Student: The target is a Bacteroidota response regulator, possibly just one domain of it: MKTHEILLIDDDPMTNFINNTVIKSEFPNYSPVIFENGPDALAYIRENPKSFYLIFLDINMPVMDGWEFLETLSKDTSQYNLVIHILSSSLDSLDKRKADKSNLVTSFLTKPLKKDVLKELKLGL

The starting minibinder is: MSEEDKNNLRLVLKSKDSKLVKDIKITLLLLAVKYKEEHKKEPSIERSKRYLKEAKKERKEAKKHEKDPKVKQVVDFYDVLIELIKDDIN

The predicted pose of the binder on its target:
Amino acid sequence: MKTHEILLIDDDPMTNFINNTVIKSEFPNYSPVIFENGPDALAYIRENPKSFYLIFLDINMPVMDGWEFLETLSKDTSQYNLVIHILSSSLDSLDKRKADKSNLVTSFLTKPLKKDVLKELKLGL
Amino acid sequence: MSEEDKNNLRLVLKSKDSKLVKDIKITLLLLAVKYKEEHKKEPSIERSKRYLKEAKKERKEAKKHEKDPKVKQVVDFYDVLIELIKDDIN
């Protein structure tokens, strides 16, 4: 299925900056939508539930962390069209295990997002 | 300069990071934004080579402080920027 939008969900402006730069370099026809918190991203998805989203999700965010974001989505009654990649500052074995157990997570990646990684993620772009 | 770039700069300036960490982050941000805007306006292999040299120099300076995880993050971001500039050369 073709991705309609790319979402970057991370409270760190440096991470959002570099990930946006890499994505625009590799996929110049996409303009990622940046969310600095989980609740704003949830509201956006809930307002447009039929869209196809490619999501890069940080774990460590204030108020609502990445795991709480995933849990909230899983409890919604709507059927969303999501491809979610977790971005972490390190390959923590506990976080990787949690990501592997989640039905919503496609992969567990390290920050920052790199062009070679994006090329391997052949998901409707 | 995009609104996203302006907002990122503002957020870094308002953060509770030390002056050293802020200076390192701002240096990366401004270098990357300036390169992106100049390359988009007029692509130039010679300019890309100059920015590559500058990015490597600034990465080296930042690396001196990488025991701080916030600085280590910036060093990793320099690696990404450097690869993007190299792609523009070749």

Tutor: Every structure and every effect on binding here is a computational judgment, drawn from a model's assessment of the interface rather than from measurement.

Student: What happens with V80→A and D87→E together? In binder helix 4, V80 rests against target I18 and P112, and D87 forms a salt bridge with target K115.

Tutor: Predicted affinity decreases sharply, and no reliable binding arrangement emerges. Alanine may leave a hydrophobic gap, and the longer glutamate may misplace the charge, but their effects cannot be separated. The starting design remains the reference, the best so far, on which each variant is built.

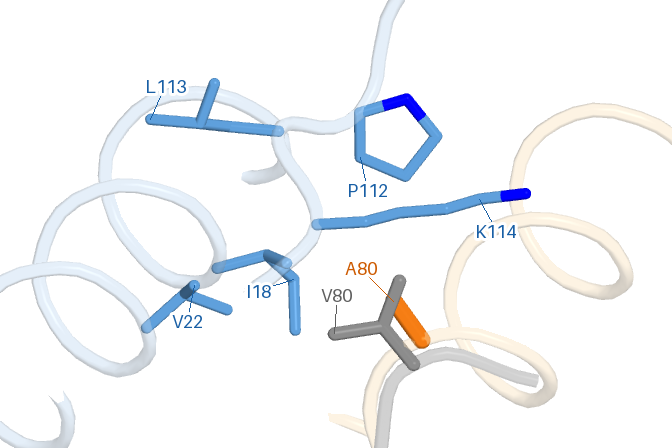
V80→A near target I18 and P112, with the old side chain gray, the new one orange and target residues blue. These views use one predicted model apiece and draw its polar contacts as dashes; some don't hold up in repeat predictions, and the text doesn't count them.

Student: And Q73→Y? This helix 4 glutamine hydrogen-bonds to target D12 and T15.

Tutor: There is a large decrease in predicted affinity. Tyrosine keeps those bonds and lies against target D12 and K111, but binder V12 loses target M14. The rigid ring may nudge the helices out of position.

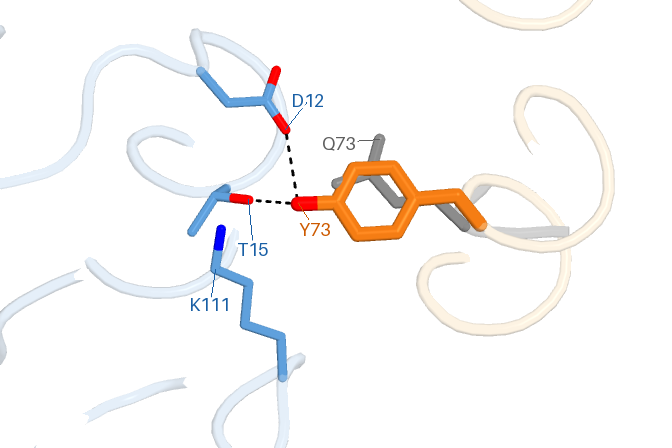
Q73→Y with target D12, T15 and K111.

Student: Binder F77, also in helix 4, covers target M14, T15, I18 and P112. What does F77→W do?

Tutor: Predicted affinity decreases. Tryptophan touches the same residues, but the binder's N7, N8 and Q73 lose hold of target E36, P13 and D12, respectively. The bigger ring probably fits only by shifting its surroundings.

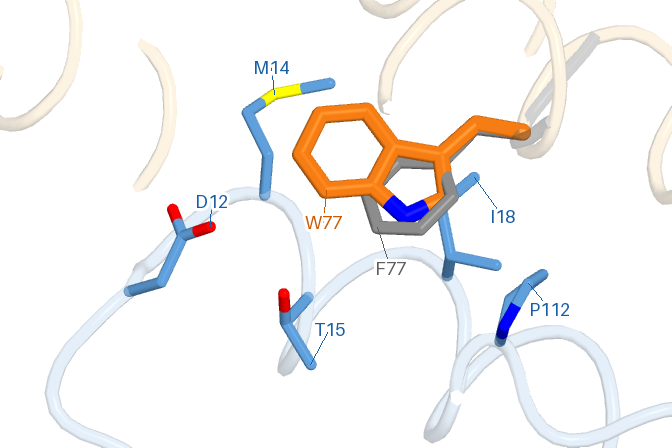
F77→W among target M14, T15, I18 and P112.

Student: In binder helix 2, K25 lies along target M14. How does K25→Y fare?

Tutor: Predicted affinity decreases steeply, and the binder's placement becomes uncertain. Lysine offers a flexible hydrocarbon stem and a positive tip, and tyrosine may substitute poorly for either.

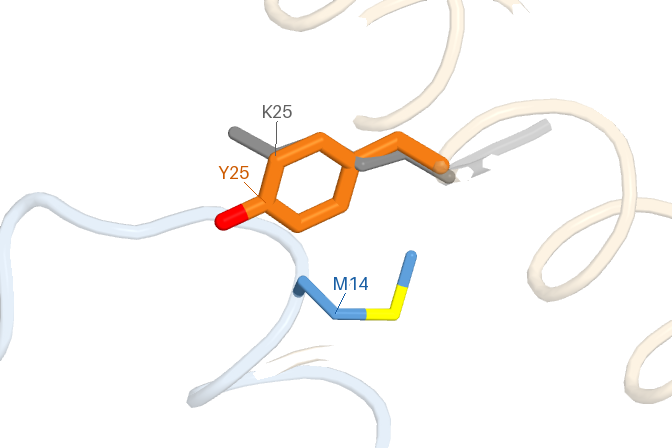
K25→Y beside target M14.

Student: Suppose K25→D comes with L11→M, where the helix 1 leucine sits against target P13?

Tutor: Again predicted affinity decreases greatly, with no dependable complex to inspect. Aspartate shortens the side chain and reverses its charge, which could matter near the acidic target D12, though the methionine may contribute too.

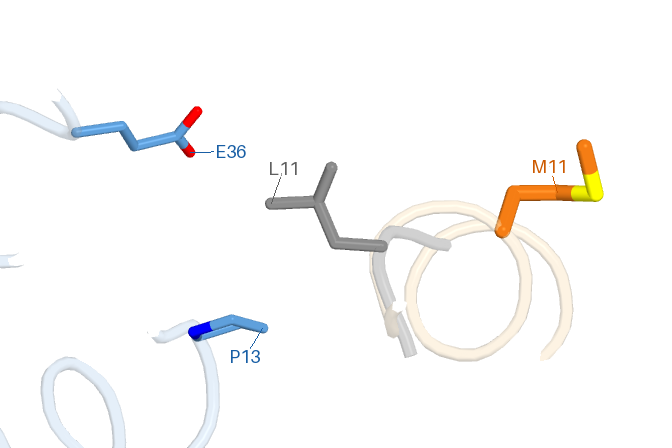
L11→M near target P13 and E36, with the variant overlaid on the reference pose.

Student: What about L28→W? That helix 2 leucine also touches target M14.

Tutor: It decreases predicted affinity. Tryptophan reaches target F17 and I18 as well, and binder V74 meets M14. However, binder V12 leaves M14 and Q73 loses its hydrogen bonds to the target. The added bulk seems to gain packing at its neighbors' expense.

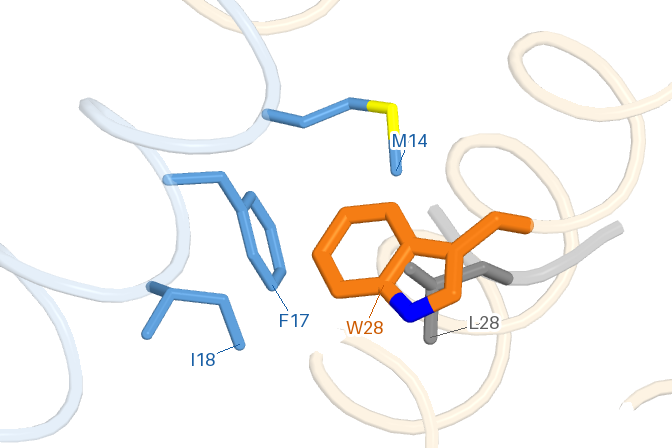
L28→W with target M14, F17 and I18.

Student: And L11→V with A32→T? Binder L11 contacts target P13, while A32 in helix 2 faces target F17.

Tutor: The pair brings a severe decrease in predicted affinity and leaves the docking unresolved. Both new residues branch close to the backbone, which helices tend to dislike. Valine also has less reach, and threonine may crowd F17. Either could be responsible.

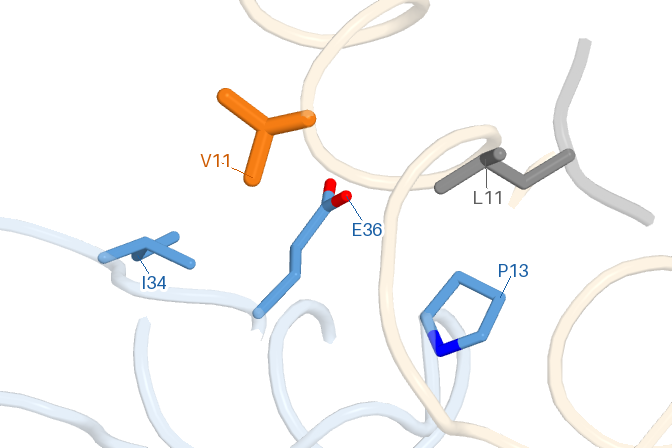
L11→V near target P13, I34 and E36, with the variant superimposed on the reference pose.

Student: Back at the binder glutamine that bonds to target D12 and T15, what does Q73→R give?

Tutor: A decrease in predicted affinity. Arginine forms a salt bridge with D12, but gives up the T15 bond and brings positive charge near target K111. Along with the tyrosine result, this suggests a preference for a modest, neutral polar side chain.

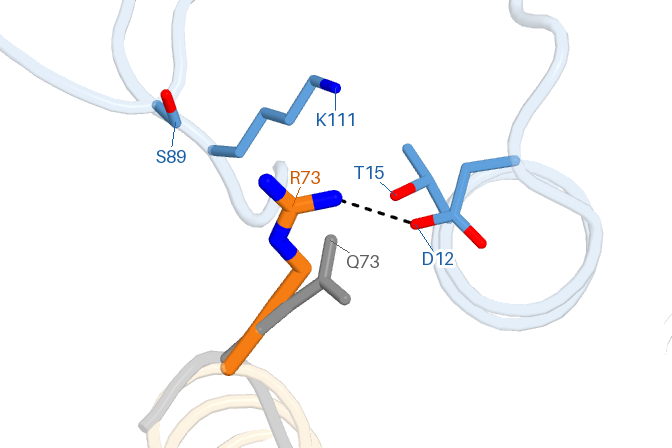
Q73→R with target D12, T15 and K111.

Student: How about V80→M alone, at the binder valine touching target I18 and P112?

Tutor: Predicted affinity decreases heavily, and no convincing pose is found. Methionine is hydrophobic too, so I suspect its length or shape is a poor match for this spot.

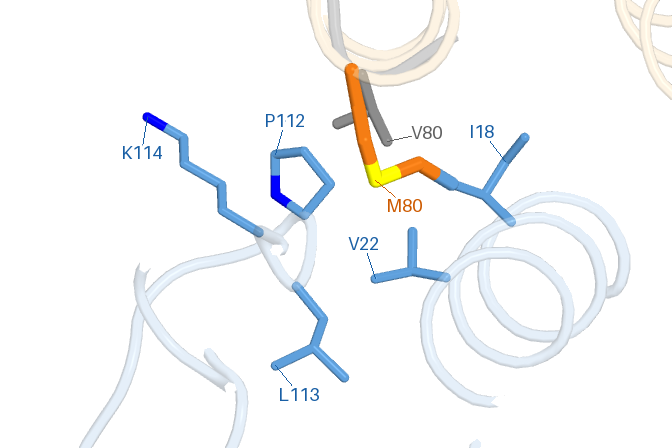
V80→M near target I18, V22 and P112.

Student: What if D5→H accompanies L28→Y? Binder D5 in helix 1 only grazes target F17, and L28 rests on target M14.

Tutor: Predicted affinity decreases by a wide margin. Histidine settles against F17 and tyrosine retains M14, but binder N7 loses target E36 and V12 loses M14. That echoes tryptophan at 28, hinting at crowding, although histidine's share is unknown.

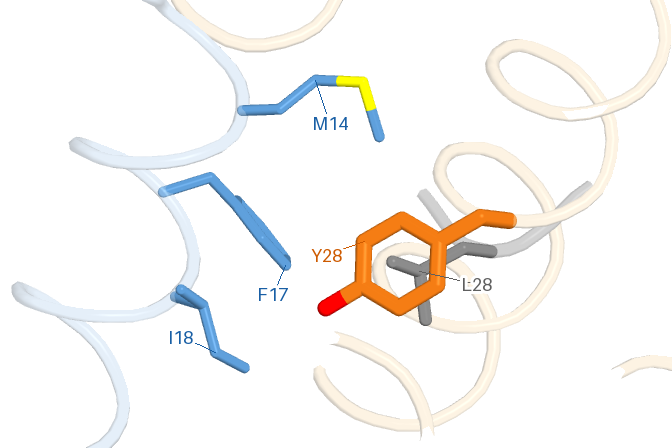
L28→Y with target M14, F17 and I18.

Student: Binder L84 in helix 4 leans on target K115. What is the effect of L84→H?

Tutor: A major decrease in predicted affinity, without a trustworthy bound structure. Leucine plausibly nestles against lysine's hydrocarbon stem, a role less suited to a polar ring.

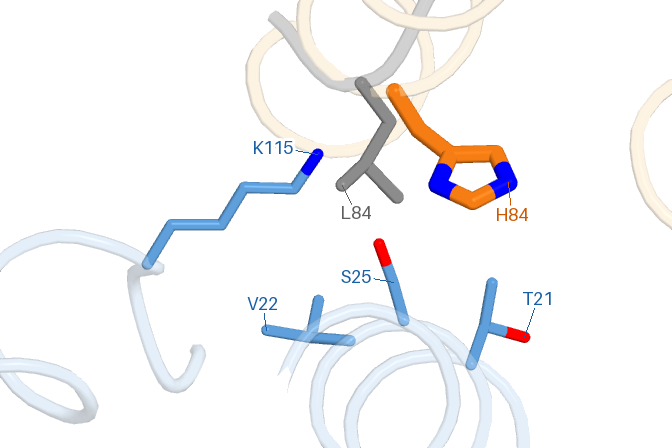
L84→H near target T21, V22, S25 and K115.

Student: And D87→N, at the binder's salt bridge to that same K115?

Tutor: Predicted affinity decreases. Asparagine hardly reaches K115, and binder N7 and N8 lose their contacts with target E36 and P13. Since asparagine is about the size of aspartate, the missing charge is the likely cause.

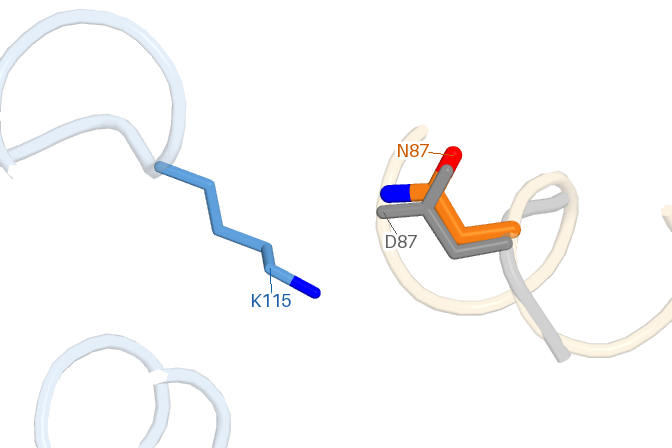
D87→N beside target K115.

Student: What does L28→M do to the binder's contact with target M14?

Tutor: Predicted affinity is essentially unchanged, so the reference keeps leucine. Methionine preserves that contact, suggesting that a flexible side chain of similar size fits where large rings do not.

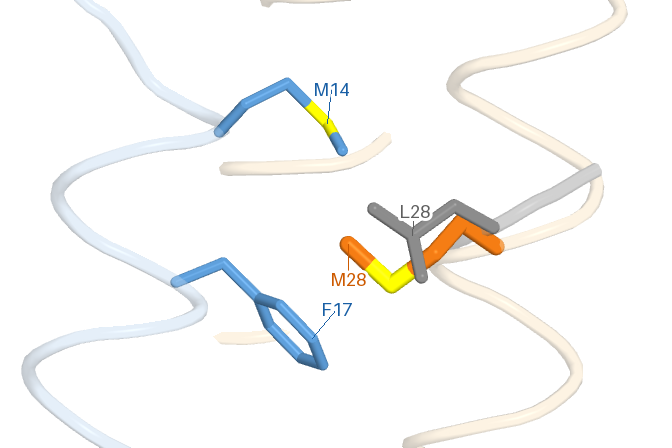
L28→M with target M14 and F17.

Student: In binder helix 1, E4 hydrogen-bonds to target N20 and touches I34. What about E4→G?

Tutor: That substitution decreases predicted affinity. Glycine makes no lasting target contact, and it may also loosen the start of the helix.

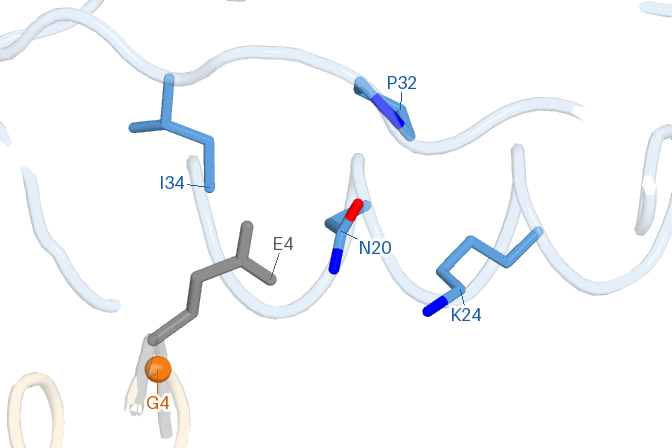
E4→G near target N20, K24 and I34.

Student: How do D5→N and K36→L fare together? Binder D5 brushes target F17, and K36 in helix 2 brushes target F17 and T21.

Tutor: Predicted affinity increases, and this variant becomes the reference. Leucine packs against T21 while asparagine still only skims F17, and binder N7 and N8 lose their grip on target E36 and P13. Better nonpolar packing or less charge beside F17 could explain the gain, but neither substitution is tested alone.

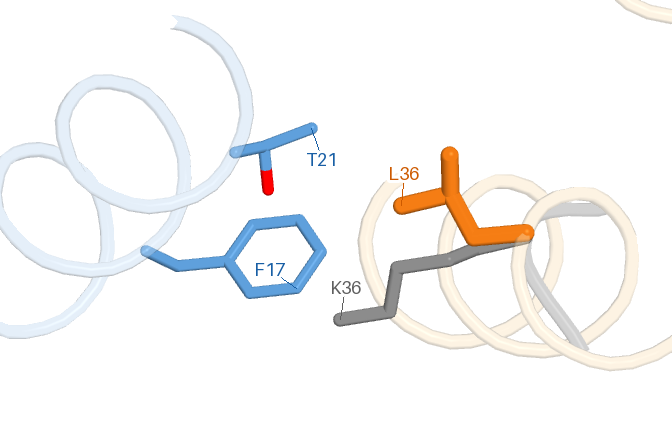
K36→L with target F17 and T21.

Student: And D79→E, at a binder position in helix 4 with no consistent target contact?

Tutor: Predicted affinity holds about level. Glutamate keeps the charge and likewise stays clear of the target, so little change makes sense. The reference retains aspartate.

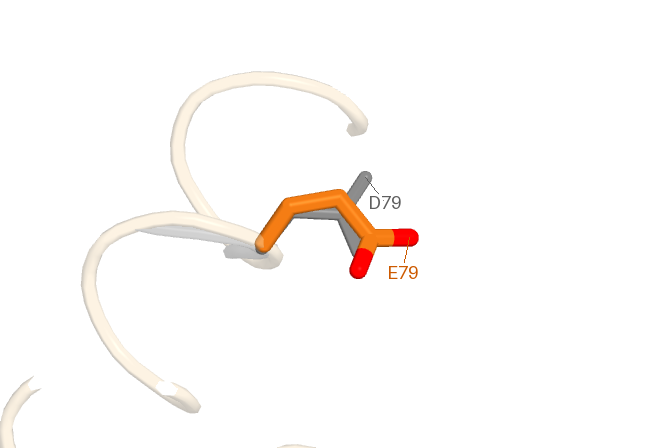
D79→E, with no target residue near enough to draw.

Student: In this reference, binder N8 in helix 1 only lightly touches target P13 and F17. What does N8→S do?

Tutor: It increases predicted affinity and is carried into the reference. Serine's own contacts remain faint, but binder L11 gains target E36, V12 gains P13, and K25 forms a salt bridge with target D12, while Q73 loses its bond to D12. The smaller residue may let the helices seat more closely.

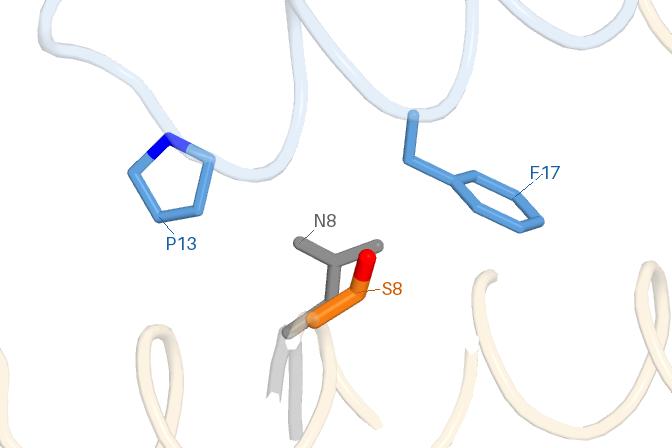
N8→S with target P13 and F17.

Student: What about F77→E, replacing the binder ring that lies over target M14, T15, I18 and P112?

Tutor: Predicted affinity increases, making this the new reference. Glutamate gives up M14 but hydrogen-bonds to T15 and still packs against I18 and P112. Binder Q73 regains target D12, S8 meets F17, and D76 meets P112. Given the tryptophan result, this site seems to prefer a slimmer side chain with a polar tip.

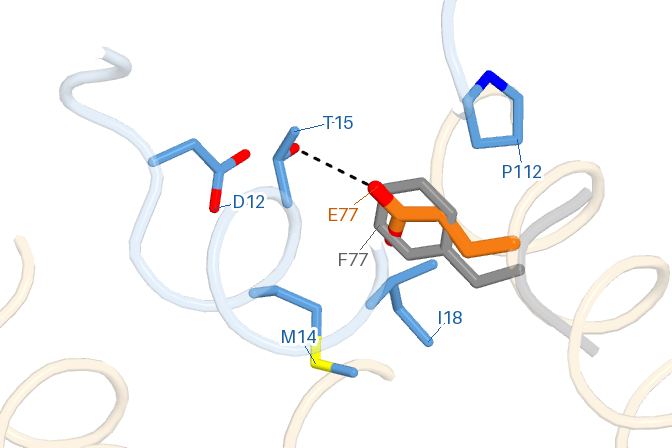
F77→E among target D12, M14, T15, I18 and P112.

Student: Which design comes out best overall?

Tutor: The one combining D5→N, N8→S, K36→L and F77→E. Its modelled interface is confident, and its predicted affinity is far above the starting design's. Its sequence is: MSEENKNSLRLVLKSKDSKLVKDIKITLLLLAVKYLEEHKKEPSIERSKRYLKEAKKERKEAKKHEKDPKVKQVVDEYDVLIELIKDDIN

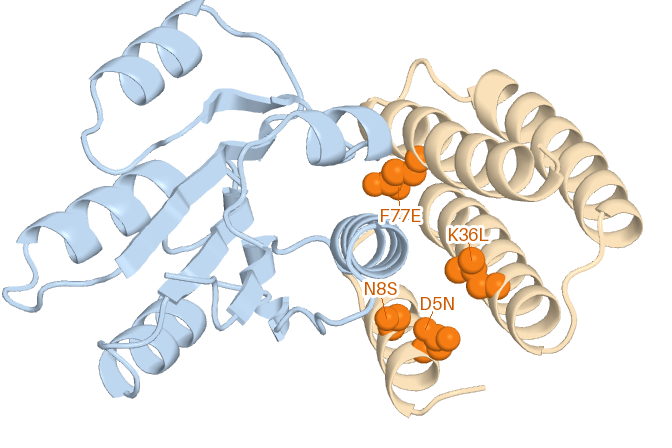
The final complex, with the target pale blue, the binder pale orange and side chains that differ from the start as orange spheres.

Student: So what does this target want from a binder?

Tutor: The predictions favor small to medium nonpolar side chains over the target's P13, M14, F17 and I18. The binder supplies L11 and V12 from helix 1, L28, L29, A32 and V33 from helix 2, and V80 from helix 4, though some of these are never varied alone or at all. They also favor keeping leucine at binder position 84 and a small serine at 8, while N5 and L36 are supported only as a pair.

Around that patch, they favor well-matched polar partners: binder E4 for target N20 and K24, K25 for D12, Q73 for D12 and T15, E77 for T15, and D87 for K115.

They weigh against large aromatic rings at binder positions 25, 28 and 73, tryptophan at 77, arginine at 73, methionine at 80, histidine at 84, glycine at 4 and removing the charge at 87. A side chain that touches more of this target can still lower predicted affinity, so check what its neighbors lose.